# Fitting a helical minibinder to an SRPBCC family protein

How do two helices cover a surface that mixes oily side chains, exposed backbone and charged groups? Burying nonpolar atoms is generally favorable, but polar groups that lose their water need new partners. A 63-residue minibinder meets this problem on an SRPBCC family protein from Alphaproteobacteria.

Target sequence: MTTIQKTVRINADIDSVWAKISDTAGISNLIGFLASSVQNGDTRTCTLDQGGELVEKIISVDPKLKRVMYSITKSPLNMEFHAASMQVNETENGSELVWTVDLLPPESVEHMEPMLAGACADMETTLAS

Starting binder: MKRATPRQRRRRRRRRARLEQEIEYLLAALKSGGLSAEEVRRAAYMFIDALFQLDQVEEEEAQ

Predicted starting complex, target first:
């Protein structure tokens, strides 16, 4: 299996959630294990408290779809392929984030899934603030 | 830059083994489906920290 999808329910209106998701350089404000995030053009570099970094390419920010697509280009997982999308939708009582990650090789799913789980746990709160 | 002593190399190997064991434990816990949401968040943070530390140790040992 090469696809991971998480859905986060958010107690906030879609415009406020999209404002946070579309601010791609500010991702470290949303995810607690990221100490910093710096973006130069379409390249985003995130650092962790204990050292180490994730390097990512922002592929698209689509305000009509309310969707961000990005790819991790450097990480400890050494993936052959990674593409991810963050889709914000309106719900009856707020918003939701649908986070989809496609990756290779399939073995990388095991390590990626906990990273997404931790990020989703934070985003339930940080996207609602 | 000074080369690592035998004592320093033994400490690195022990640290790497501890991190590998911690990663294995955390993955098993996360896969179990028995954790509360808060436990998942905490385990995920510990896993991420260990994973990035292991990567750094492996880079140091390759020198």
């Amino acid at each position: 299996m090469t696809t991971i999808q998480k859905t986060v329910r958010i107690n906030a209106d879609i415009d406020s959630v999209w404002a946070k998701i579309s601010d791609t350089a500010g991702i470290s404000n949303l995810i607690g294990f990221l100490a910093s995030s710096v973006q130069n053009g379409d390249t985003r570099t995130c650092t962790l408290d204990q050292g180490g970094e994730l390097v990512e390419k922002i592929i698209s920010v689509d305000p009509k779809l309310k969707r961000v697509m990005y790819s991790i280009t450097k990480s400890p997982l050494n993936m052959e392929f990674h593409a991810a999308s963050m889709q914000v939708n309106e719900t009856e009582n707020g918003s939701e984030l649908v986070w989809t990650v496609d990756l290779l090789p399939p073995e990388s799913v095991e390590h990626m899934e906990p990273m997404l789980a931790g990020a989703c746990a934070d985003m339930e709160t940080t996207l609602a603030s | 830059m000074k080369r690592a002593t035998p004592r320093q190399r033994r400490r690195r190997r022990r640290r790497r083994a501890r991190l590998e064991q911690e990663i294995e434990y955390l993955l098993a816990a996360l896969k179990s489906g028995g954790l509360s949401a808060e436990e998942v968040r905490r385990a995920a943070y510990m896993f991420i920290d260990a994973l990035f530390q292991l990567d750094q140790v492996e880079e140091e040992e390759a020198q």

Every structure and outcome here is computed, and none is a laboratory measurement. Each mutant is built on the current lead and compared with it, and all changes are in the binder.

## Where the two helices meet the target

Hypothetically, would L27M+I48V make the starting design worse at binding or better?

Prediction: Better. On the first helix, M27 keeps leucine's contact with target E110 and also reaches H111. On the second, the smaller V48 retains target F33 and M115 and adds target L48. Binder F47 gains target M115 and binder Q53 meets target Q50, although binder Y45 loses its hydrogen bonds to the target backbone. Broader packing may outweigh that loss, and both changes carry forward.

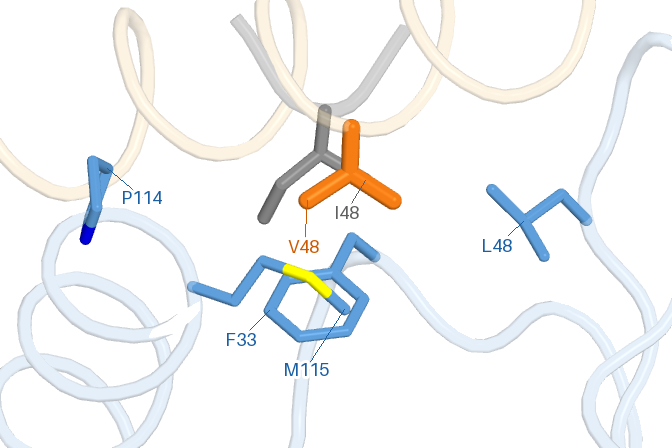
I48V beside target F33, L48, P114 and M115, with the old side chain gray, the new one orange and target residues blue. Each close-up shows one of several predicted models, with close polar atoms joined by dashes; a bond that most other predictions lack is treated as absent in the text.

Can you tell me whether V40I+L51F+Q53S improves or worsens predicted binding?

Prediction: It worsens it greatly. In the lead, V40, L51 and Q53 touch target A117, H111 and Q50, respectively. The mutant cannot be placed reliably on the target, so there are no new contacts to show which change is responsible.

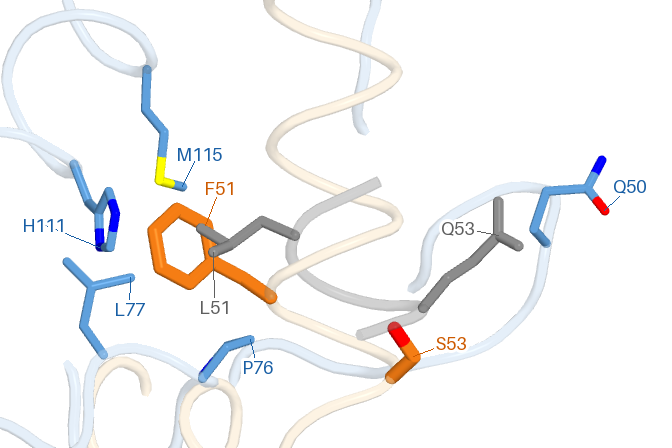
L51F and Q53S overlaid on the lead's pose, near target Q50, P76, L77, H111 and M115.

Would swapping the current lead for L30Q+R41L+D55P improve our hit?

Prediction: No, a large setback. L30 had rested on target P114, R41 had formed a salt bridge with target D122, and D55 had touched target P76. No dependable complex emerges for the mutant. Losing the charge pair could contribute, as could placing proline, which lacks a backbone NH, within a helix.

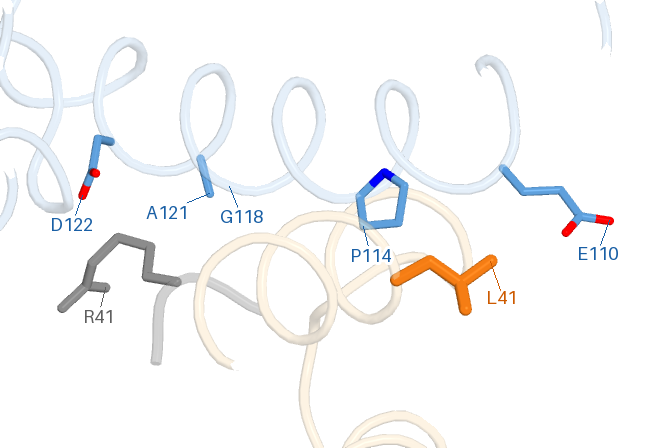
R41L overlaid on the lead's pose, near target G118, A121 and D122.

In your view, should V40Q+V48Y+D55F make the binder stick better?

Prediction: No, it should bind far worse. V48 had fitted among target F33, L48 and M115, where tyrosine may be too bulky. However, the residues facing target A117 and P76 change too, and the mutant's placement is too uncertain to separate these effects.

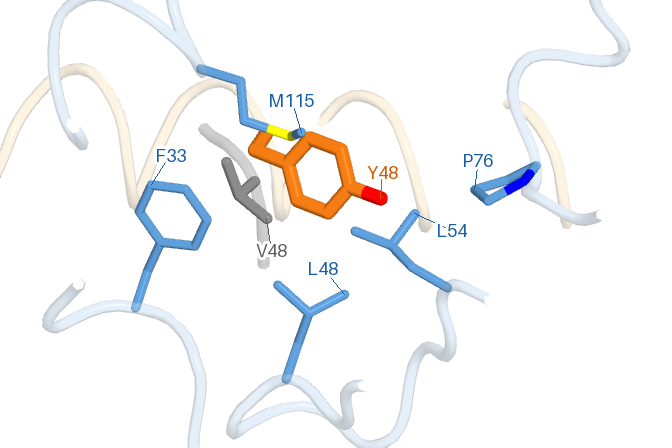
V48Y with target F33, L48, L54, P76 and M115.

## Along the second helix

What's the verdict on V40I+Y45S+E58Q?

Prediction: Favorable, with improved binding expected. I40, one carbon larger than valine, keeps target A117 and adds A121. Y45 had lain against target G32 and F33 and hydrogen-bonded to target D49, whereas S45 only grazes F33. Position 58 has no lasting contact before or after. Extra nonpolar packing at 40 may help, and the ring at 45 appears dispensable. All three changes carry forward.

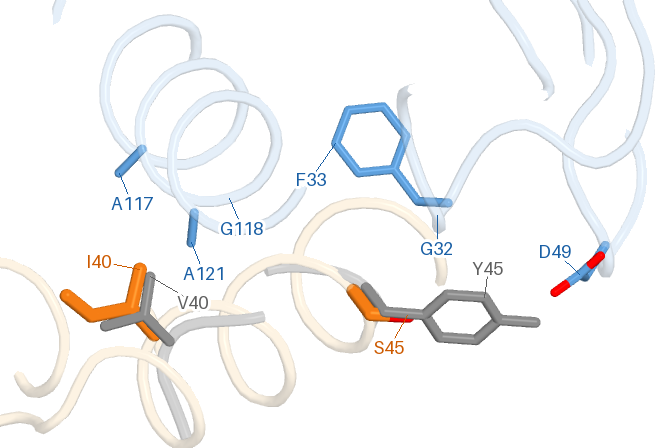
V40I and Y45S with target G32, F33, D49, A117 and A121.

May I ask whether K31N+F52Y+D55V should bind worse than the current lead?

Prediction: Yes, much worse. F52 had spanned target L48, G52, E53 and P76, but Y52 keeps only G52, suggesting that its hydroxyl fits poorly. V55 still touches target P76, now joined by binder L51, and position 31 stays out of contact. Farther away, binder M27 loses target H111 and binder R41 loses target A121.

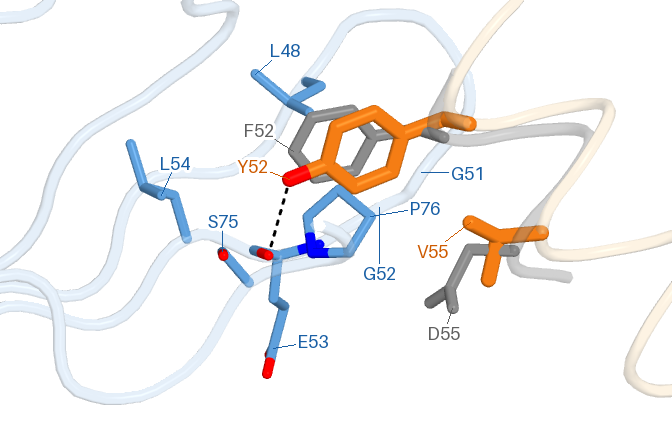
F52Y and D55V with target L48, G52, E53 and P76.

Hypothetically, would R41K+F52H+Q56A make binding worse or better?

Prediction: Far worse. R41 had hydrogen-bonded to the backbone of target A121, while Q56 only brushed target Q50, G51 and G52. Lysine keeps the charge but lacks arginine's branched hydrogen-bonding group, and histidine is more polar than the phenylalanine beside target L48. Either could matter, but the mutant has no trustworthy placement to inspect.

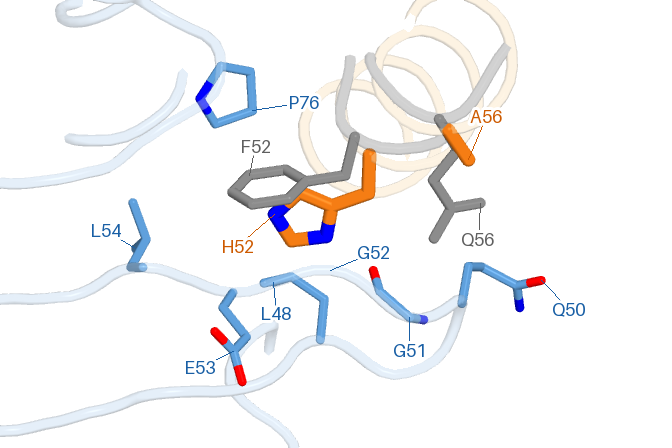
F52H and Q56A overlaid on the lead's pose, near target L48, Q50, G51, G52 and P76.

Can you tell me whether F52I+D55A improves or worsens modelled binding?

Prediction: It worsens it. I52 retains target L48, G52 and P76 but trades E53 for Q50. A55 gives up aspartate's contact with target P76, and binder M27 loses target H111. Binder Q56 gains a hydrogen bond to the backbone of target Q50, but binder D49 now lies near target D49, and the two negative charges may repel.

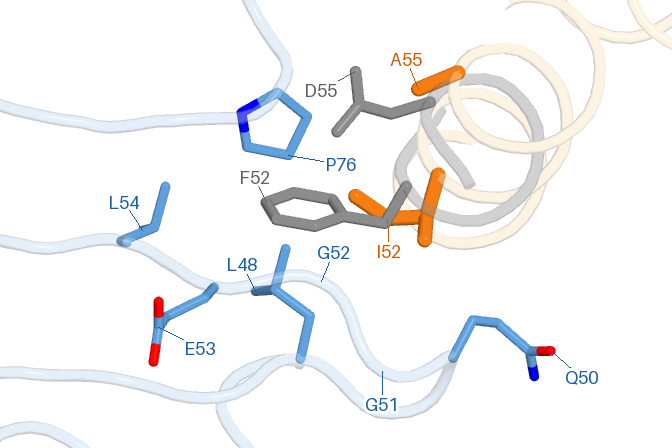
F52I and D55A with target L48, Q50, G52, E53 and P76.

## The nonpolar center and its flanks

Would replacing the current lead with R41Y+V48L+D49A improve our hit?

Prediction: No, a major setback. The lead sets R41 against target A121 and D122, V48 among target F33, L48 and M115, and D49 against target Q50. The changes remove two charges and reshape a central side chain. With the resulting complex uncertain, the cause stays open.

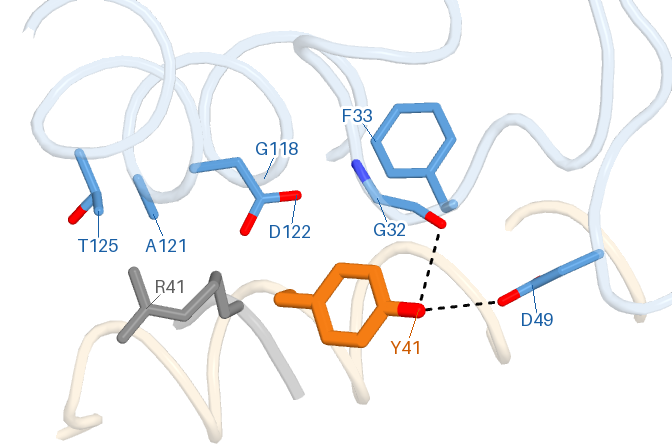
R41Y with target F33, G118, A121, D122 and T125.

Would you expect R41P+L51H+Q56I to make the binder stick better?

Prediction: No, binding should be much weaker. Proline cannot supply arginine's hydrogen bond to target A121 and may distort the helix. H51 also puts a polar ring where leucine met target H111, while Q56 had little contact to lose. These explanations are tentative because the mutant finds no convincing position.

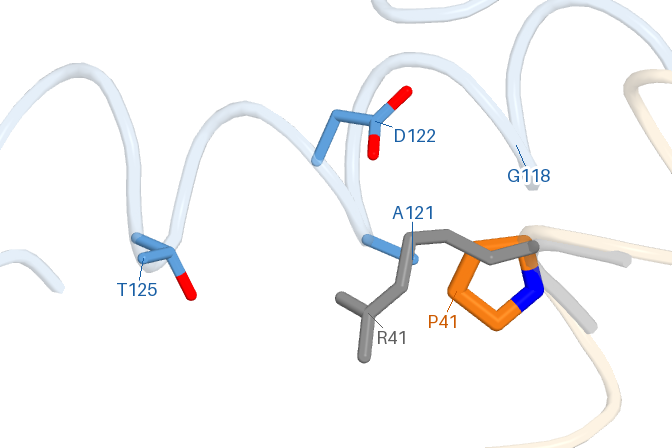
R41P overlaid on the lead's pose, near target G118, A121, D122 and T125.

What's the verdict on F47Q+F52V+D55M?

Prediction: Unfavorable, with far weaker binding expected. F47 had covered target H111, P114 and M115. Q47 keeps P114 and hydrogen-bonds to the H111 backbone, but loses M115. V52 reaches only target G51 and P76, and M55 stays on P76. Binder L51 gains target L77, while binder R41 loses its hydrogen bond. Removing both rings probably sacrifices too much nonpolar coverage.

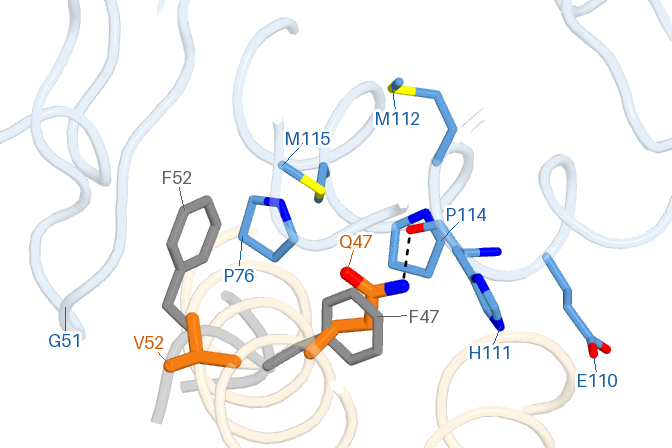
F52V and F47Q with target G51, P76, H111, P114 and M115.

Should K31L+R41I+A44L bind worse than the current lead?

Prediction: Yes, by a wide margin. K31 had no regular partner, but A44 lightly touched target P114 and G118, where leucine may not fit. I41 also lacks the group that hydrogen-bonded to target A121. No reliable bound arrangement is available to check either explanation.

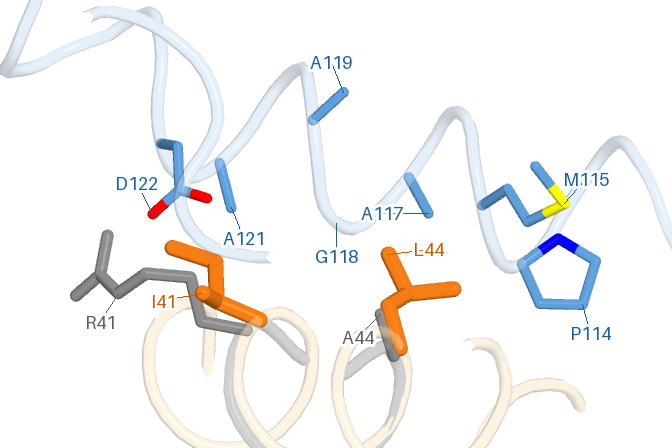
R41I and A44L overlaid on the lead's pose, near target P114, G118, A121 and D122.

Hypothetically, would F47V+V48I+F52L make binding worse or better?

Prediction: Neither, so the lead stays. V47 keeps only target P114, I48 trades target L48 for Q50, and L52 shifts to target Q50 and G51 while retaining P76. Binder R41 loses target A121. On the first helix, E20 hydrogen-bonds to target H111, I23 also meets that histidine, and M27 leaves it for target E113. These new contacts may compensate for the missing rings.

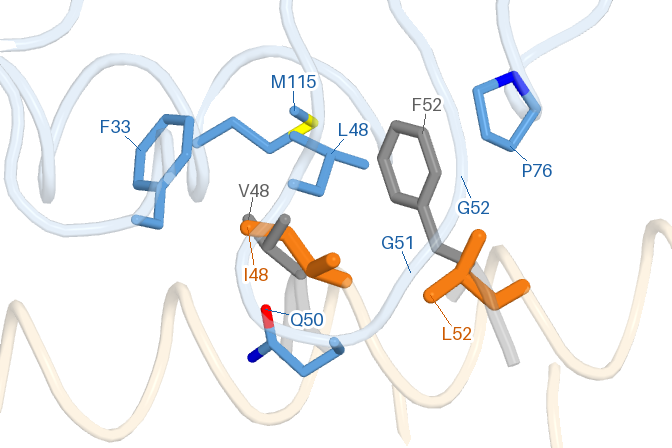
F52L and V48I with target F33, L48, Q50, G51, P76 and M115.

## The target's helix and the surrounding surface

Can you tell me whether L30M+E38D+A44S improves or worsens predicted binding?

Prediction: It improves it. Where alanine made only glancing contact, S44 hydrogen-bonds to the backbone of target P114. M30 rests on P114 as leucine did, and position 38 remains out of contact. A small hydroxyl plausibly suits this close approach between helices, although no mutant isolates its effect. All three changes carry forward.

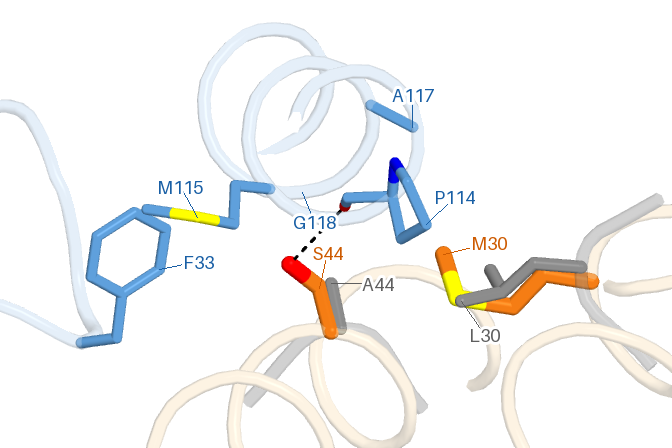
A44S and L30M with target P114, M115, A117 and G118.

In your view, should S45Y+Q56L make the binder stick better?

Prediction: No, it should bind worse. The restored tyrosine covers target G32, F33 and D122 and hydrogen-bonds to D122, while L56 gains target G51. However, binder R41 loses its salt bridge to D122 and its hydrogen bond to target A121, and binder S44 loses its bond to target P114. Tyrosine may be displacing interactions more useful than those it adds.

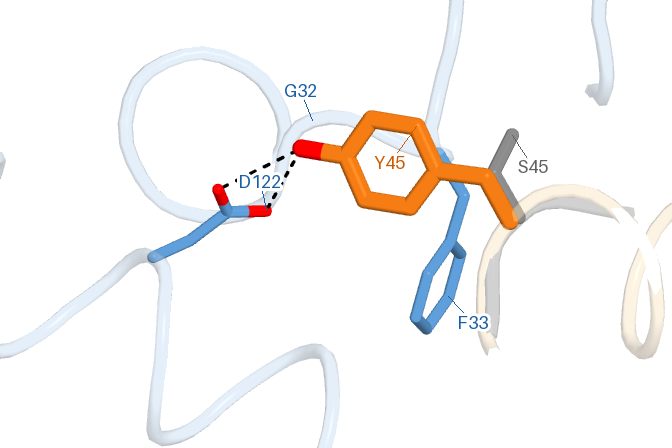
S45Y with target G32, F33 and D122.

Would swapping the current lead for Q8E+E20K improve our hit?

Prediction: No, it is a lateral move, and the lead stays. Neither first-helix position holds a steady contact before or after, which may explain why even a charge reversal is tolerated. Binder Q53 picks up target Q50 without evident benefit.

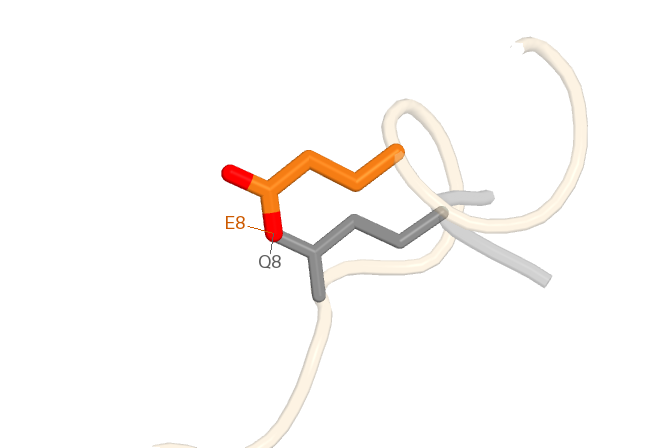
Q8E, with no target residue near enough to draw.

May I ask whether R15M+L51F+Q63N should bind worse than the current lead?

Prediction: Yes, worse. Positions 15 and 63 stay off the target. F51 keeps leucine's contacts with target L77 and M115 and adds P76 and H111, so the contacts alone do not explain the decline. The larger ring may fit awkwardly despite touching more.

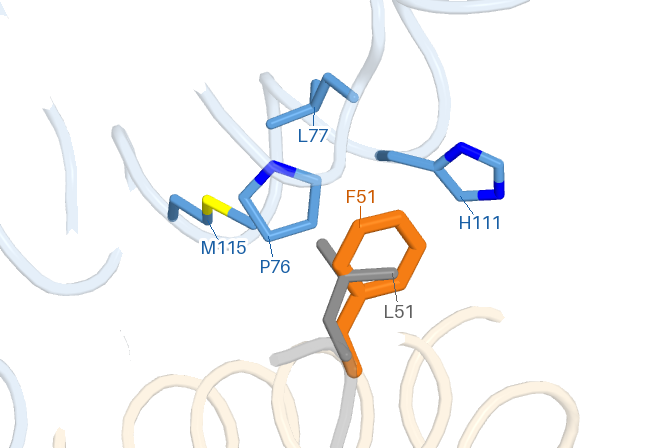
L51F with target P76, L77, H111 and M115.

## The whole interface

The best design combines L27M+I48V, V40I+Y45S+E58Q and L30M+E38D+A44S. It is predicted to bind far better than the start, with a confidently modelled interface.

Final binder: MKRATPRQRRRRRRRRARLEQEIEYLMAAMKSGGLSADEIRRASSMFVDALFQLDQVQEEEAQ

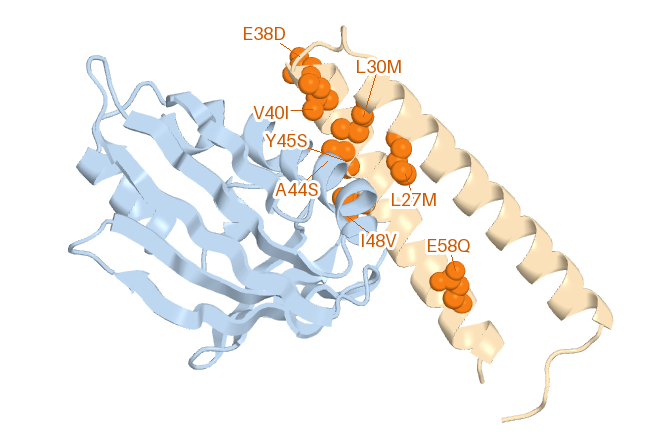
The final complex, with the target pale blue, the binder pale orange and side chains that differ from the start as orange spheres.

What does this target want from a binder?

The predictions favor a nonpolar face on the second helix: F47 over target H111, P114 and M115, compact V48 among target F33, L48 and M115, and L51 against target L77 and M115. Binder F52 lies across the target's strands and P76, which binder D55 also touches. Smaller nonpolar residues at 47 and 52 break even in one combination, while mutants with polar ones there fare badly. Flexible M27 and M30 extend the packing to target E110, H111 and P114, and I40 covers target A117.

Beside this face, the predictions favor well-placed polar groups: R41 pairing with target D122 and the A121 backbone, and small S44 bonding to the target P114 backbone. They lean toward serine over tyrosine at 45, and against replacing R41 or D55, putting proline in the second helix, or adding bulk such as leucine at 44, tyrosine at 48 or phenylalanine at 51. Because every mutant combines changes, each preference for a single position remains an inference.